Researcher: The target is a metazoan EF-hand domain-containing protein, with this sequence: MAADQESSTAELQRRIKECFDIFDHECNKTIDVREVGTIVRSLNCCPSEGELGDILTEVEEEEPTGYIRFEKFEPVMLRILIERKYRPASEEAILKAFEILDTEKKEYLTVDEVQSFMTEEGEPFTQEEMDEMLSAAVDPDKGSVYYKDYAALMVVDDDTL

The starting minibinder is: MSEIAIAILALRRQWKKAMALRARRRILRELLESGELDDEEREEVLRDLKRVDRALRALSEAIEALEEEEEEEQ

The two are predicted to dock like this:
Amino acid sequence: MAADQESSTAELQRRIKECFDIFDHECNKTIDVREVGTIVRSLNCCPSEGELGDILTEVEEEEPTGYIRFEKFEPVMLRILIERKYRPASEEAILKAFEILDTEKKEYLTVDEVQSFMTEEGEPFTQEEMDEMLSAAVDPDKGSVYYKDYAALMVVDDDTL
Amino acid sequence: MSEIAIAILALRRQWKKAMALRARRRILRELLESGELDDEEREEVLRDLKRVDRALRALSEAIEALEEEEEEEQ
Repeated sequence: MAADQESSTAELQRRIKECFDIFDHECNKTIDVREVGTIVRSLNCCPSEGELGDILTEVEEEEPTGYIRFEKFEPVMLRILIERKYRPASEEAILKAFEILDTEKKEYLTVDEVQSFMTEEGEPFTQEEMDEMLSAAVDPDKGSVYYKDYAALMVVDDDTL
Repeated sequence: MSEIAIAILALRRQWKKAMALRARRRILRELLESGELDDEEREEVLRDLKRVDRALRALSEAIEALEEEEEEEQ
């Protein structure tokens, strides 16, 4: 039991370090604070922007420098993974979200509808993010988002990331 | 907050994860092309890239399967 837990914890620590090192462009065990959200999400977490703000408060120095040290980041990220915080939504939850947006019950969303929804006030996508989403989600032949098929594809259920 | 707003936020959160995985893949590819990795570093980056590609491939494989069905049915 203790050996199994230590092995699992060590593997999580290795993945946190591997991911952090990719974004550590200066090879000095720091990352730009703007990369924290990307790192957290690439480790299979889906925090809201408010939850990301909570994470940033924990990992920043008392006097922010614009950079995050690995020594501050690793224990926070390890706790998030061990406690299984900010888990991705299920396929069923994603499909239900699409069905709520599809008020006409037509089983697809137009590009205009998706653009309107994802750029509304709150946590709106930038145009660059919107373009990336549409390039992945739009059916090339029909020009709309057929979300029943797409919802299944949005789920990454592999905890090995 | 309305049911529609909750749905929008849920989808945005999931989509940001997909974009983060694509960013990680892009950086890994850039590292491989840089020529600055030793053999051990290169193998680690390739292993990581394989994991990220597998997660993202499920999306690509499903899209390809739909395209193949359309071609067969004409």

Modeller: The structures and outcomes we discuss are all computed predictions, with no binding measurements behind them.

Researcher: The first candidate makes R13K and R24F in the binder's first helix. R13 touches target S48, while R24 lies against target C19, I22 and S42 and hydrogen-bonds to the backbone of S42 and L161. How does it fare?

Modeller: It ranks higher than the start and becomes the template for further mutations. K13 adds target P47, and F24 gives up the hydrogen bonds but adds target F23. An aromatic ring probably suits this largely nonpolar patch better than a charge, though either mutation could be responsible.

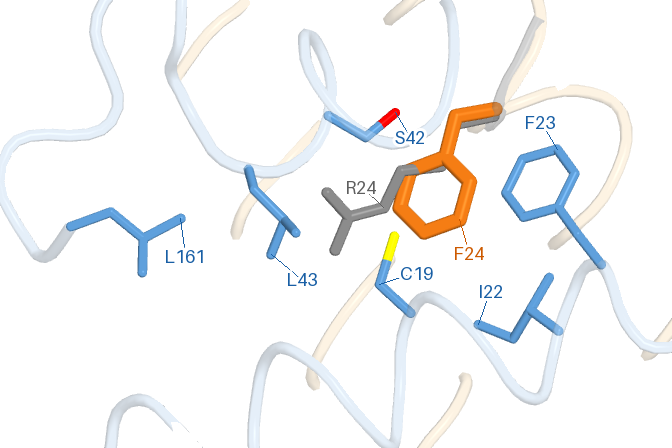
R24F near target C19, I22, F23 and S42, with the old side chain gray, the new one orange and target residues blue. Only one of the repeated predictions is pictured each time, with dashes for its possible hydrogen bonds; some don't hold up in repeat predictions, and the text doesn't count them.

Researcher: What about I8L with L56E? I8 rests on target L101 and F117, and L56, in the second helix, on target V156.

Modeller: That is a poorer predicted binder, so the template stands. L8 keeps the same partners, but E56 has no stable contact. Trading a nonpolar contact for a charge may be the cost.

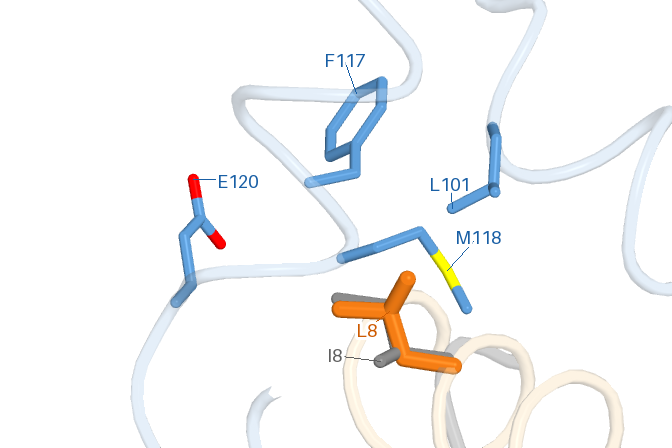
I8L beside target L101 and F117.

Researcher: Next come A55E and L59F. A55 grazes the target's tail from V155 to D158, and L59, in the third helix, meets target L153.

Modeller: The candidate ranks lower. F59 still meets L153, while E55 only brushes V155 and V156. Glutamate may be unwelcome near the tail's aspartates, but its effect is not isolated.

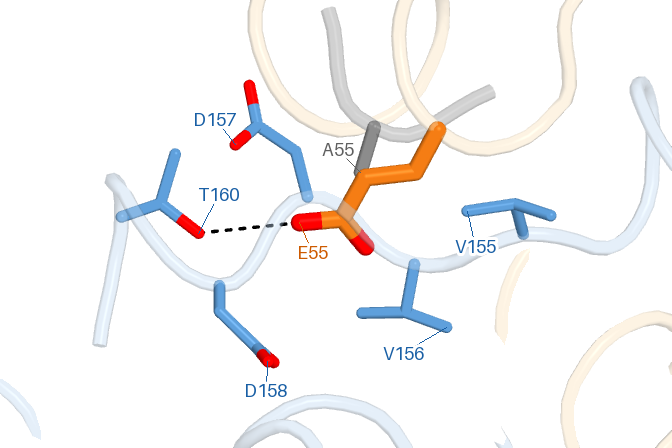
A55E near target V155, V156, D157 and D158.

Researcher: And W15D with L28I? W15 sits among target F125, M133, A136 and M154, and L28 touches target I22.

Modeller: This ranks far lower. D15 hydrogen-bonds to target Y150 but loses A136, and I28 hardly reaches I22. A small, charged side chain is probably a poor substitute for a large ring in that hydrophobic pocket.

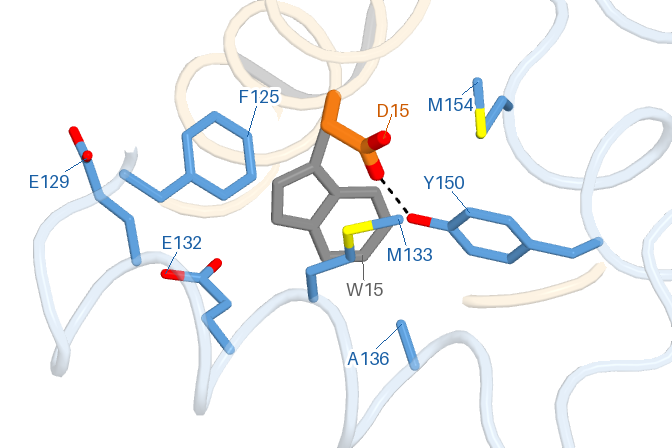
W15D among target F125, M133, A136, Y150 and M154.

Researcher: Suppose we combine R47H and L56F. R47 just skims target E18, and L56 contacts target V156.

Modeller: The result is a poorer predicted binder. H47 makes no lasting contact, and F56 shifts to target L153. Both replacements of L56 lose V156, which hints that leucine's shape matters along with its hydrophobicity.

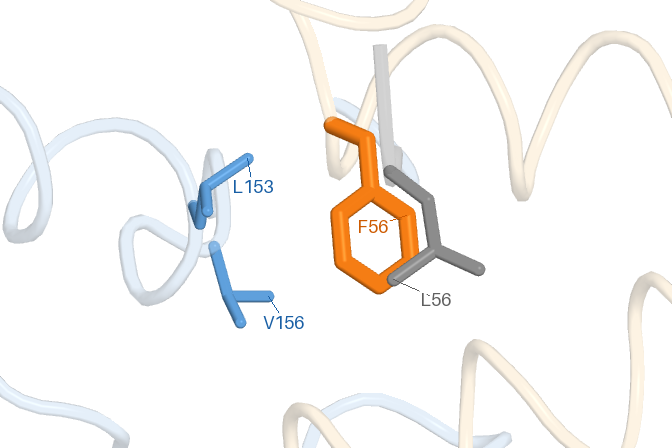
L56F near target L153 and V156.

Researcher: How about L11I and R51E? L11 nestles against target A97, F98, M118 and M154. R51 touches the like-charged target R15 and forms a salt bridge with target D158.

Modeller: It ranks lower. I11 exchanges M154 for target L101, and E51 pairs with R15 instead of D158. Isoleucine's branching near the backbone may fit less well, and the new salt bridge evidently does not make up for what is lost.

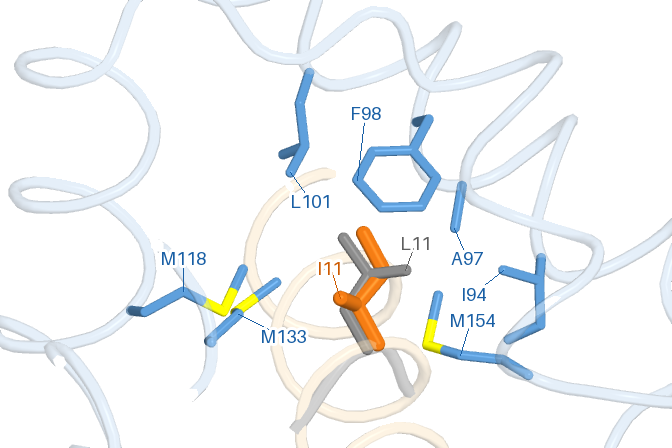
L11I among target A97, F98, L101, M118 and M154.

Researcher: Now K17H and F24Y. K17 touches target R41, N44, C45, C46 and P88, hydrogen-bonding to N44 and the V156 backbone. F24 covers target C19, I22, F23 and S42.

Modeller: Together they give a poorer predicted binder. H17 replaces those hydrogen bonds with one to the R41 backbone, while Y24 keeps the same neighbours. Histidine's shorter reach or tyrosine's polar hydroxyl could each be the cause.

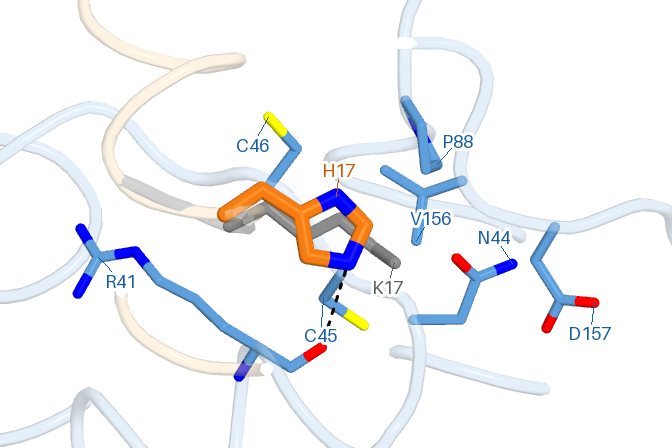
K17H near target R41, N44, C46, P88 and V156.

Researcher: What do Q14F and W15Y do? Q14 touches target I94 and hydrogen-bonds to the backbone of target A89 and M154. W15 occupies the pocket around target F125 and M133.

Modeller: They rank lower. F14 keeps nonpolar contacts but cannot form those hydrogen bonds, and Y15 no longer reaches target A136. Both losses plausibly contribute.

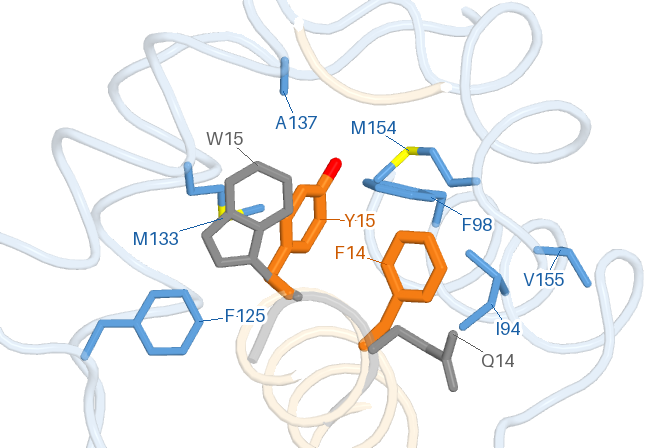
Q14F and W15Y near target I94, F125, M133 and M154.

Researcher: And W15Y paired with R51E, changing both that pocket residue and the arginine that bridges to target D158?

Modeller: That is a far poorer predicted binder. Y15 hydrogen-bonds to the target M133 backbone but loses A136 and M154. E51 touches target L161 and forms no salt bridge. The smaller ring probably fills the pocket less well, and the charge reversal may add to the cost.

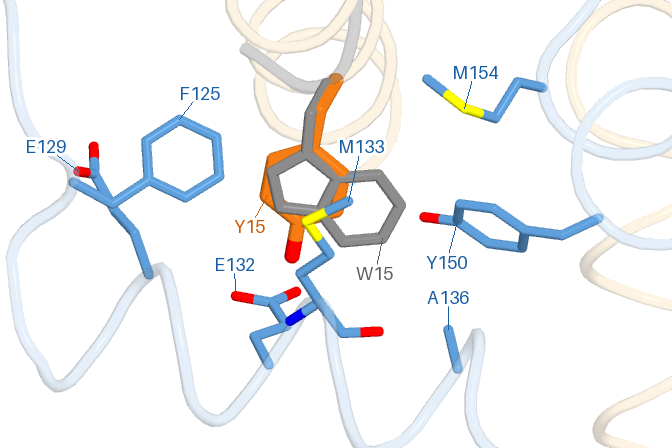
W15Y near target F125, E132, M133, A136 and M154.

Researcher: Take E3L with A55E. E3 lies against target I100, and A55 at the edge of the target's acidic tail.

Modeller: The candidate ranks far lower. L3 retains I100, E55 has no settled contact, and binder K17 loses its hydrogen bond to target V156. Charge repulsion at the tail is again plausible, but the contacts do not explain so large a drop.

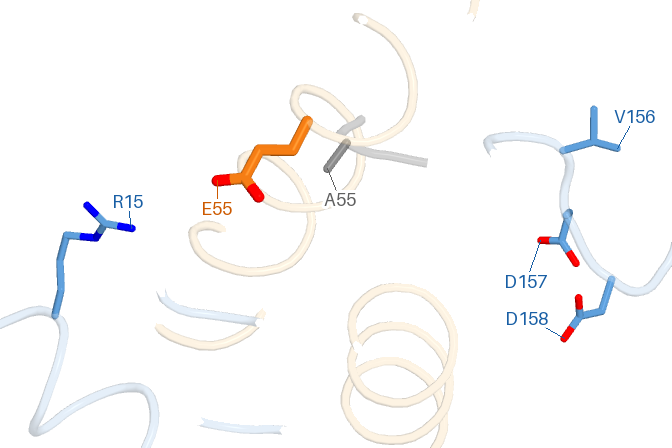
A55E near target V156, D157 and D158.

Researcher: What of I27M and R51S? I27 touches target F23, and R51 sits between target R15 and D158.

Modeller: This one ranks lower. M27 adds target I22, and S51 hydrogen-bonds to R15 but loses the D158 salt bridge. That loss may outweigh the gains, although methionine's part is unknown.

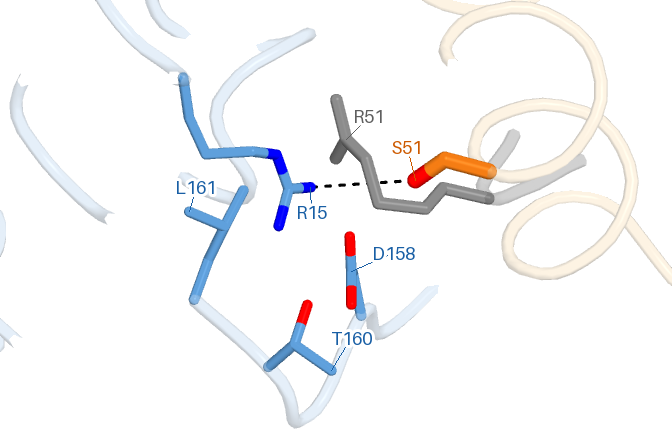
R51S near target R15 and D158.

Researcher: Next are R12Q and K16R. R12 hydrogen-bonds to the backbone of target F117, M118, E120 and E123. K16 touches target R41 and F125 and forms salt bridges with target E49 and E129.

Modeller: This is a better predicted binder, and it becomes the new template. Q12 bonds to the backbone of M118, E121 and E123 and lies against G122 and F125. R16 keeps both salt bridges and adds hydrogen bonds to the backbone of E123 and P124. The pair seems to fit this target loop more closely, though neither can be credited alone.

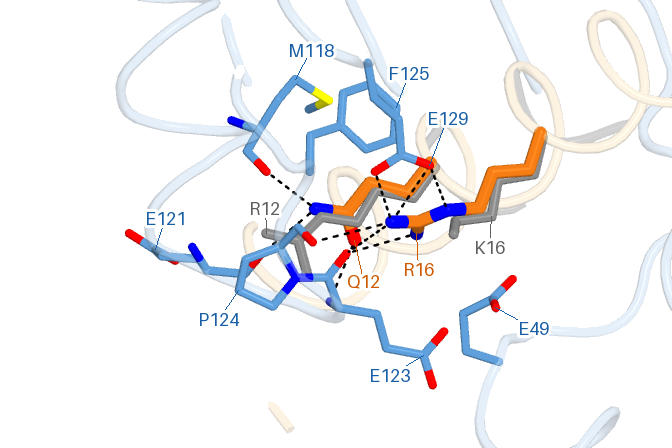
R12Q and K16R near target E49, M118, E121, E123, P124, F125 and E129.

Researcher: On that template, how do A10Y and A55F fare? A10 lightly brushes target A97, and A55 now touches target D158.

Modeller: They rank lower. Y10 reaches target A89 and A93, and F55 meets target M154 and V156, but binder L21 loses V156. The added bulk may displace the tail, which would fit a preference for a small residue at 55.

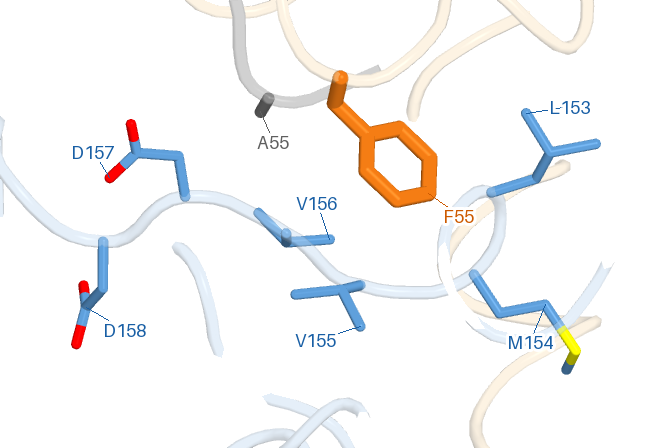
A55F near target M154, V156 and D158.

Researcher: Consider L21F and E70D. L21 rests against target V156, and E70 has no regular contact with the target.

Modeller: The ranking is about the same, so we keep the template. F21 adds target R41, S42 and D158, while D70 stays clear. Binder K17 loses V156 and its bond to the R41 backbone, so gains and losses may cancel.

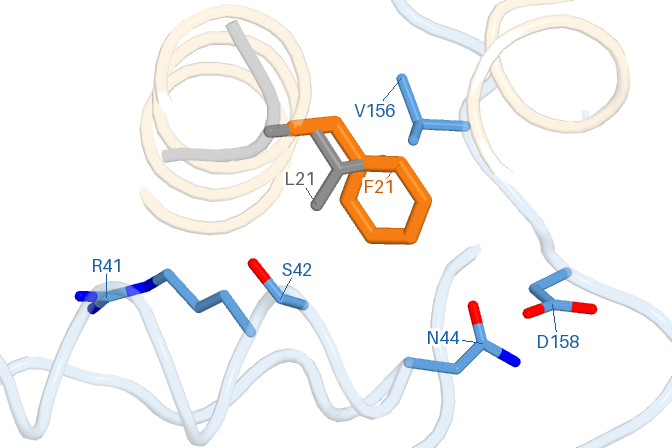
L21F near target R41, S42, V156 and D158.

Researcher: What happens with F24R and L59A? F24 covers the target patch of C19, I22, F23 and S42, while L59 only grazes target A136 and L153.

Modeller: We get a poorer predicted binder. A59 touches L153, but R24 retains only S42 and comes near the positive target R15. Along with the first candidate, this suggests that the patch favors phenylalanine over arginine.

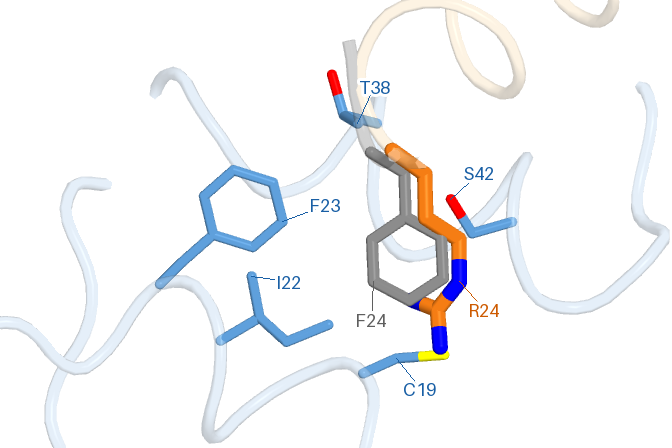
F24R near target C19, I22, F23 and S42.

Researcher: And R51Q with A58G? In this template R51 is close to target R14 and R15, without a salt bridge, and A58 touches target L153.

Modeller: It ranks about level with the template, which stays. Q51 skims target R15, D158 and T160, and G58 scarcely reaches L153. Relief of charge repulsion may offset the lighter contact.

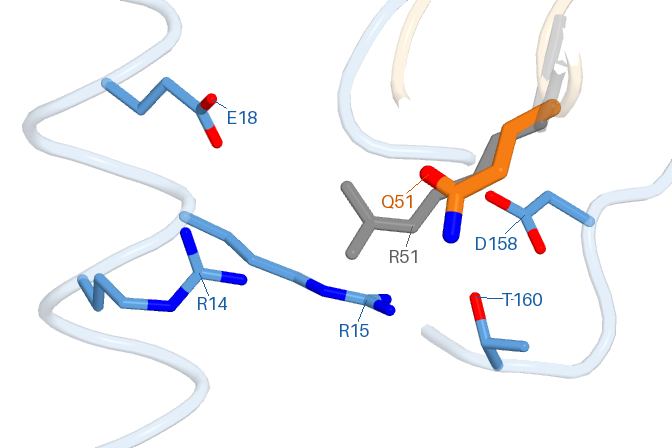
R51Q near target R14, R15, D158 and T160.

Researcher: How about L9D and R51K? L9 lies against target E123, and R51 against target R15.

Modeller: That ranks lower. D9 puts a negative charge beside E123, and K51 is still near the positive R15. The newly introduced repulsion at 9 is a likely cause, but the pairing leaves it unproven.

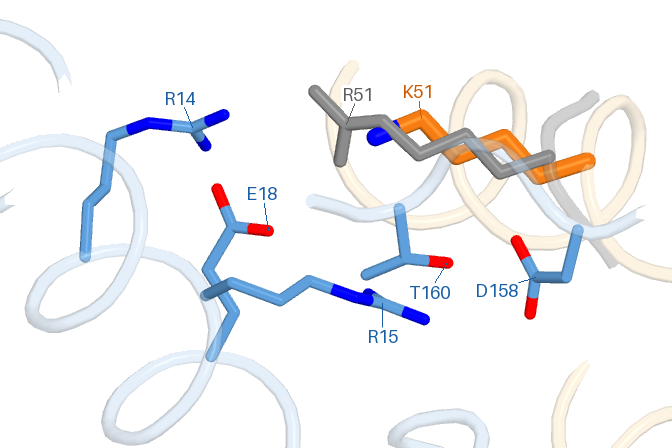
R51K near target R14, R15 and D158.

Researcher: Then R16Q and E44Y. R16 forms salt bridges with target E49 and E129 and bonds to the target's E123 and P124 backbone. E44 is near the like-charged target E18.

Modeller: The candidate is neither a better nor a poorer predicted binder, so the template holds. Q16 has only a hydrogen bond to E129, while Y44 settles against target E18 and I22. Either tyrosine compensates, or R16 matters less than its contacts suggest.

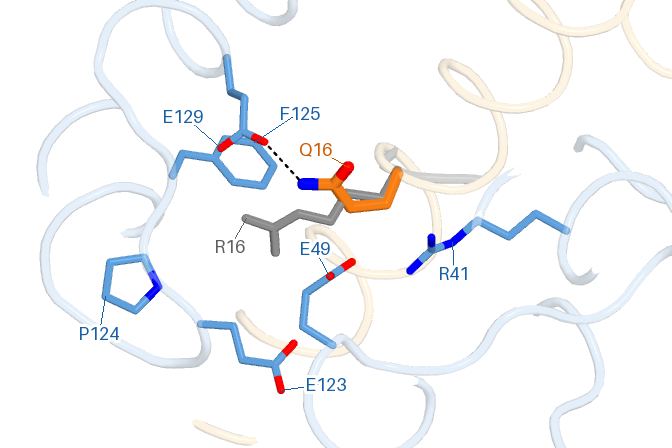
R16Q near target E49, E123, P124, F125 and E129.

Researcher: What about K13Q and E44M? K13 touches target P47 and S48, and E44 faces target E18.

Modeller: The ranking is essentially unchanged, and neither mutation is kept. Q13 holds both contacts and adds a hydrogen bond to the target C46 backbone, while M44 touches E18 without repulsion. Charge seems to matter little at either position.

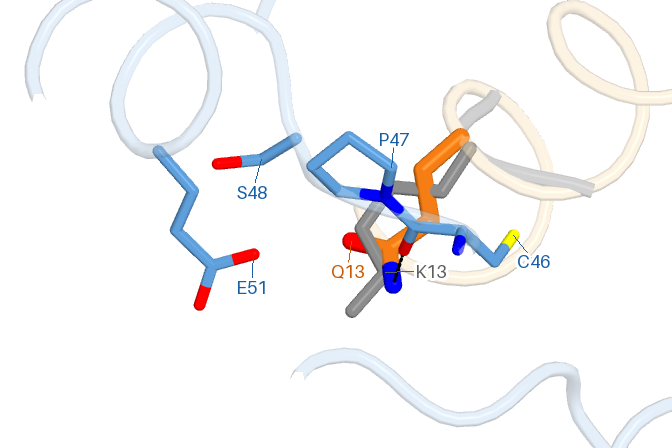
K13Q near target C46, P47 and S48.

Researcher: Which design is best overall?

Modeller: The template carrying R12Q, R13K, K16R and R24F. It ranks higher than the start, and its interface is predicted with confidence: MSEIAIAILALQKQWRKAMALRAFRRILRELLESGELDDEEREEVLRDLKRVDRALRALSEAIEALEEEEEEEQ

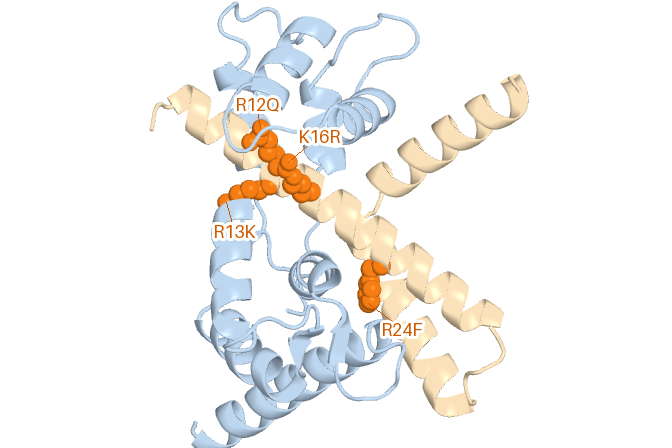
The final complex, with the target pale blue, the binder pale orange and side chains that differ from the start as orange spheres.

Researcher: What does this target want from a binder?

Modeller: The predictions favor a long first helix that carries most of the interface, though paired mutations make each preference an inference. It should offer aliphatic side chains at 8 and 11 to target L101, F117, A97 and F98, tryptophan at 15 to the pocket of target F125, M133 and A136, and phenylalanine at 24 to target C19, I22 and F23.

Among these belong polar side chains that can hydrogen-bond to the target's backbone: glutamine at 12 and 14, and lysine at 17. Arginine at 16 complements target E49 and E129, although glutamine is tolerated alongside E44Y. In the second helix, a small residue at 55 and leucine at 56 appear to suit the target's tail. Binder positions 13, 21 and 44 look more permissive, and 51 accepts glutamine.

The predictions argue against shrinking W15, putting a charge at 24, crowding position 55, or placing acids at 9, 51, 55 or 56. Extra contacts alone do not reliably make a better predicted binder.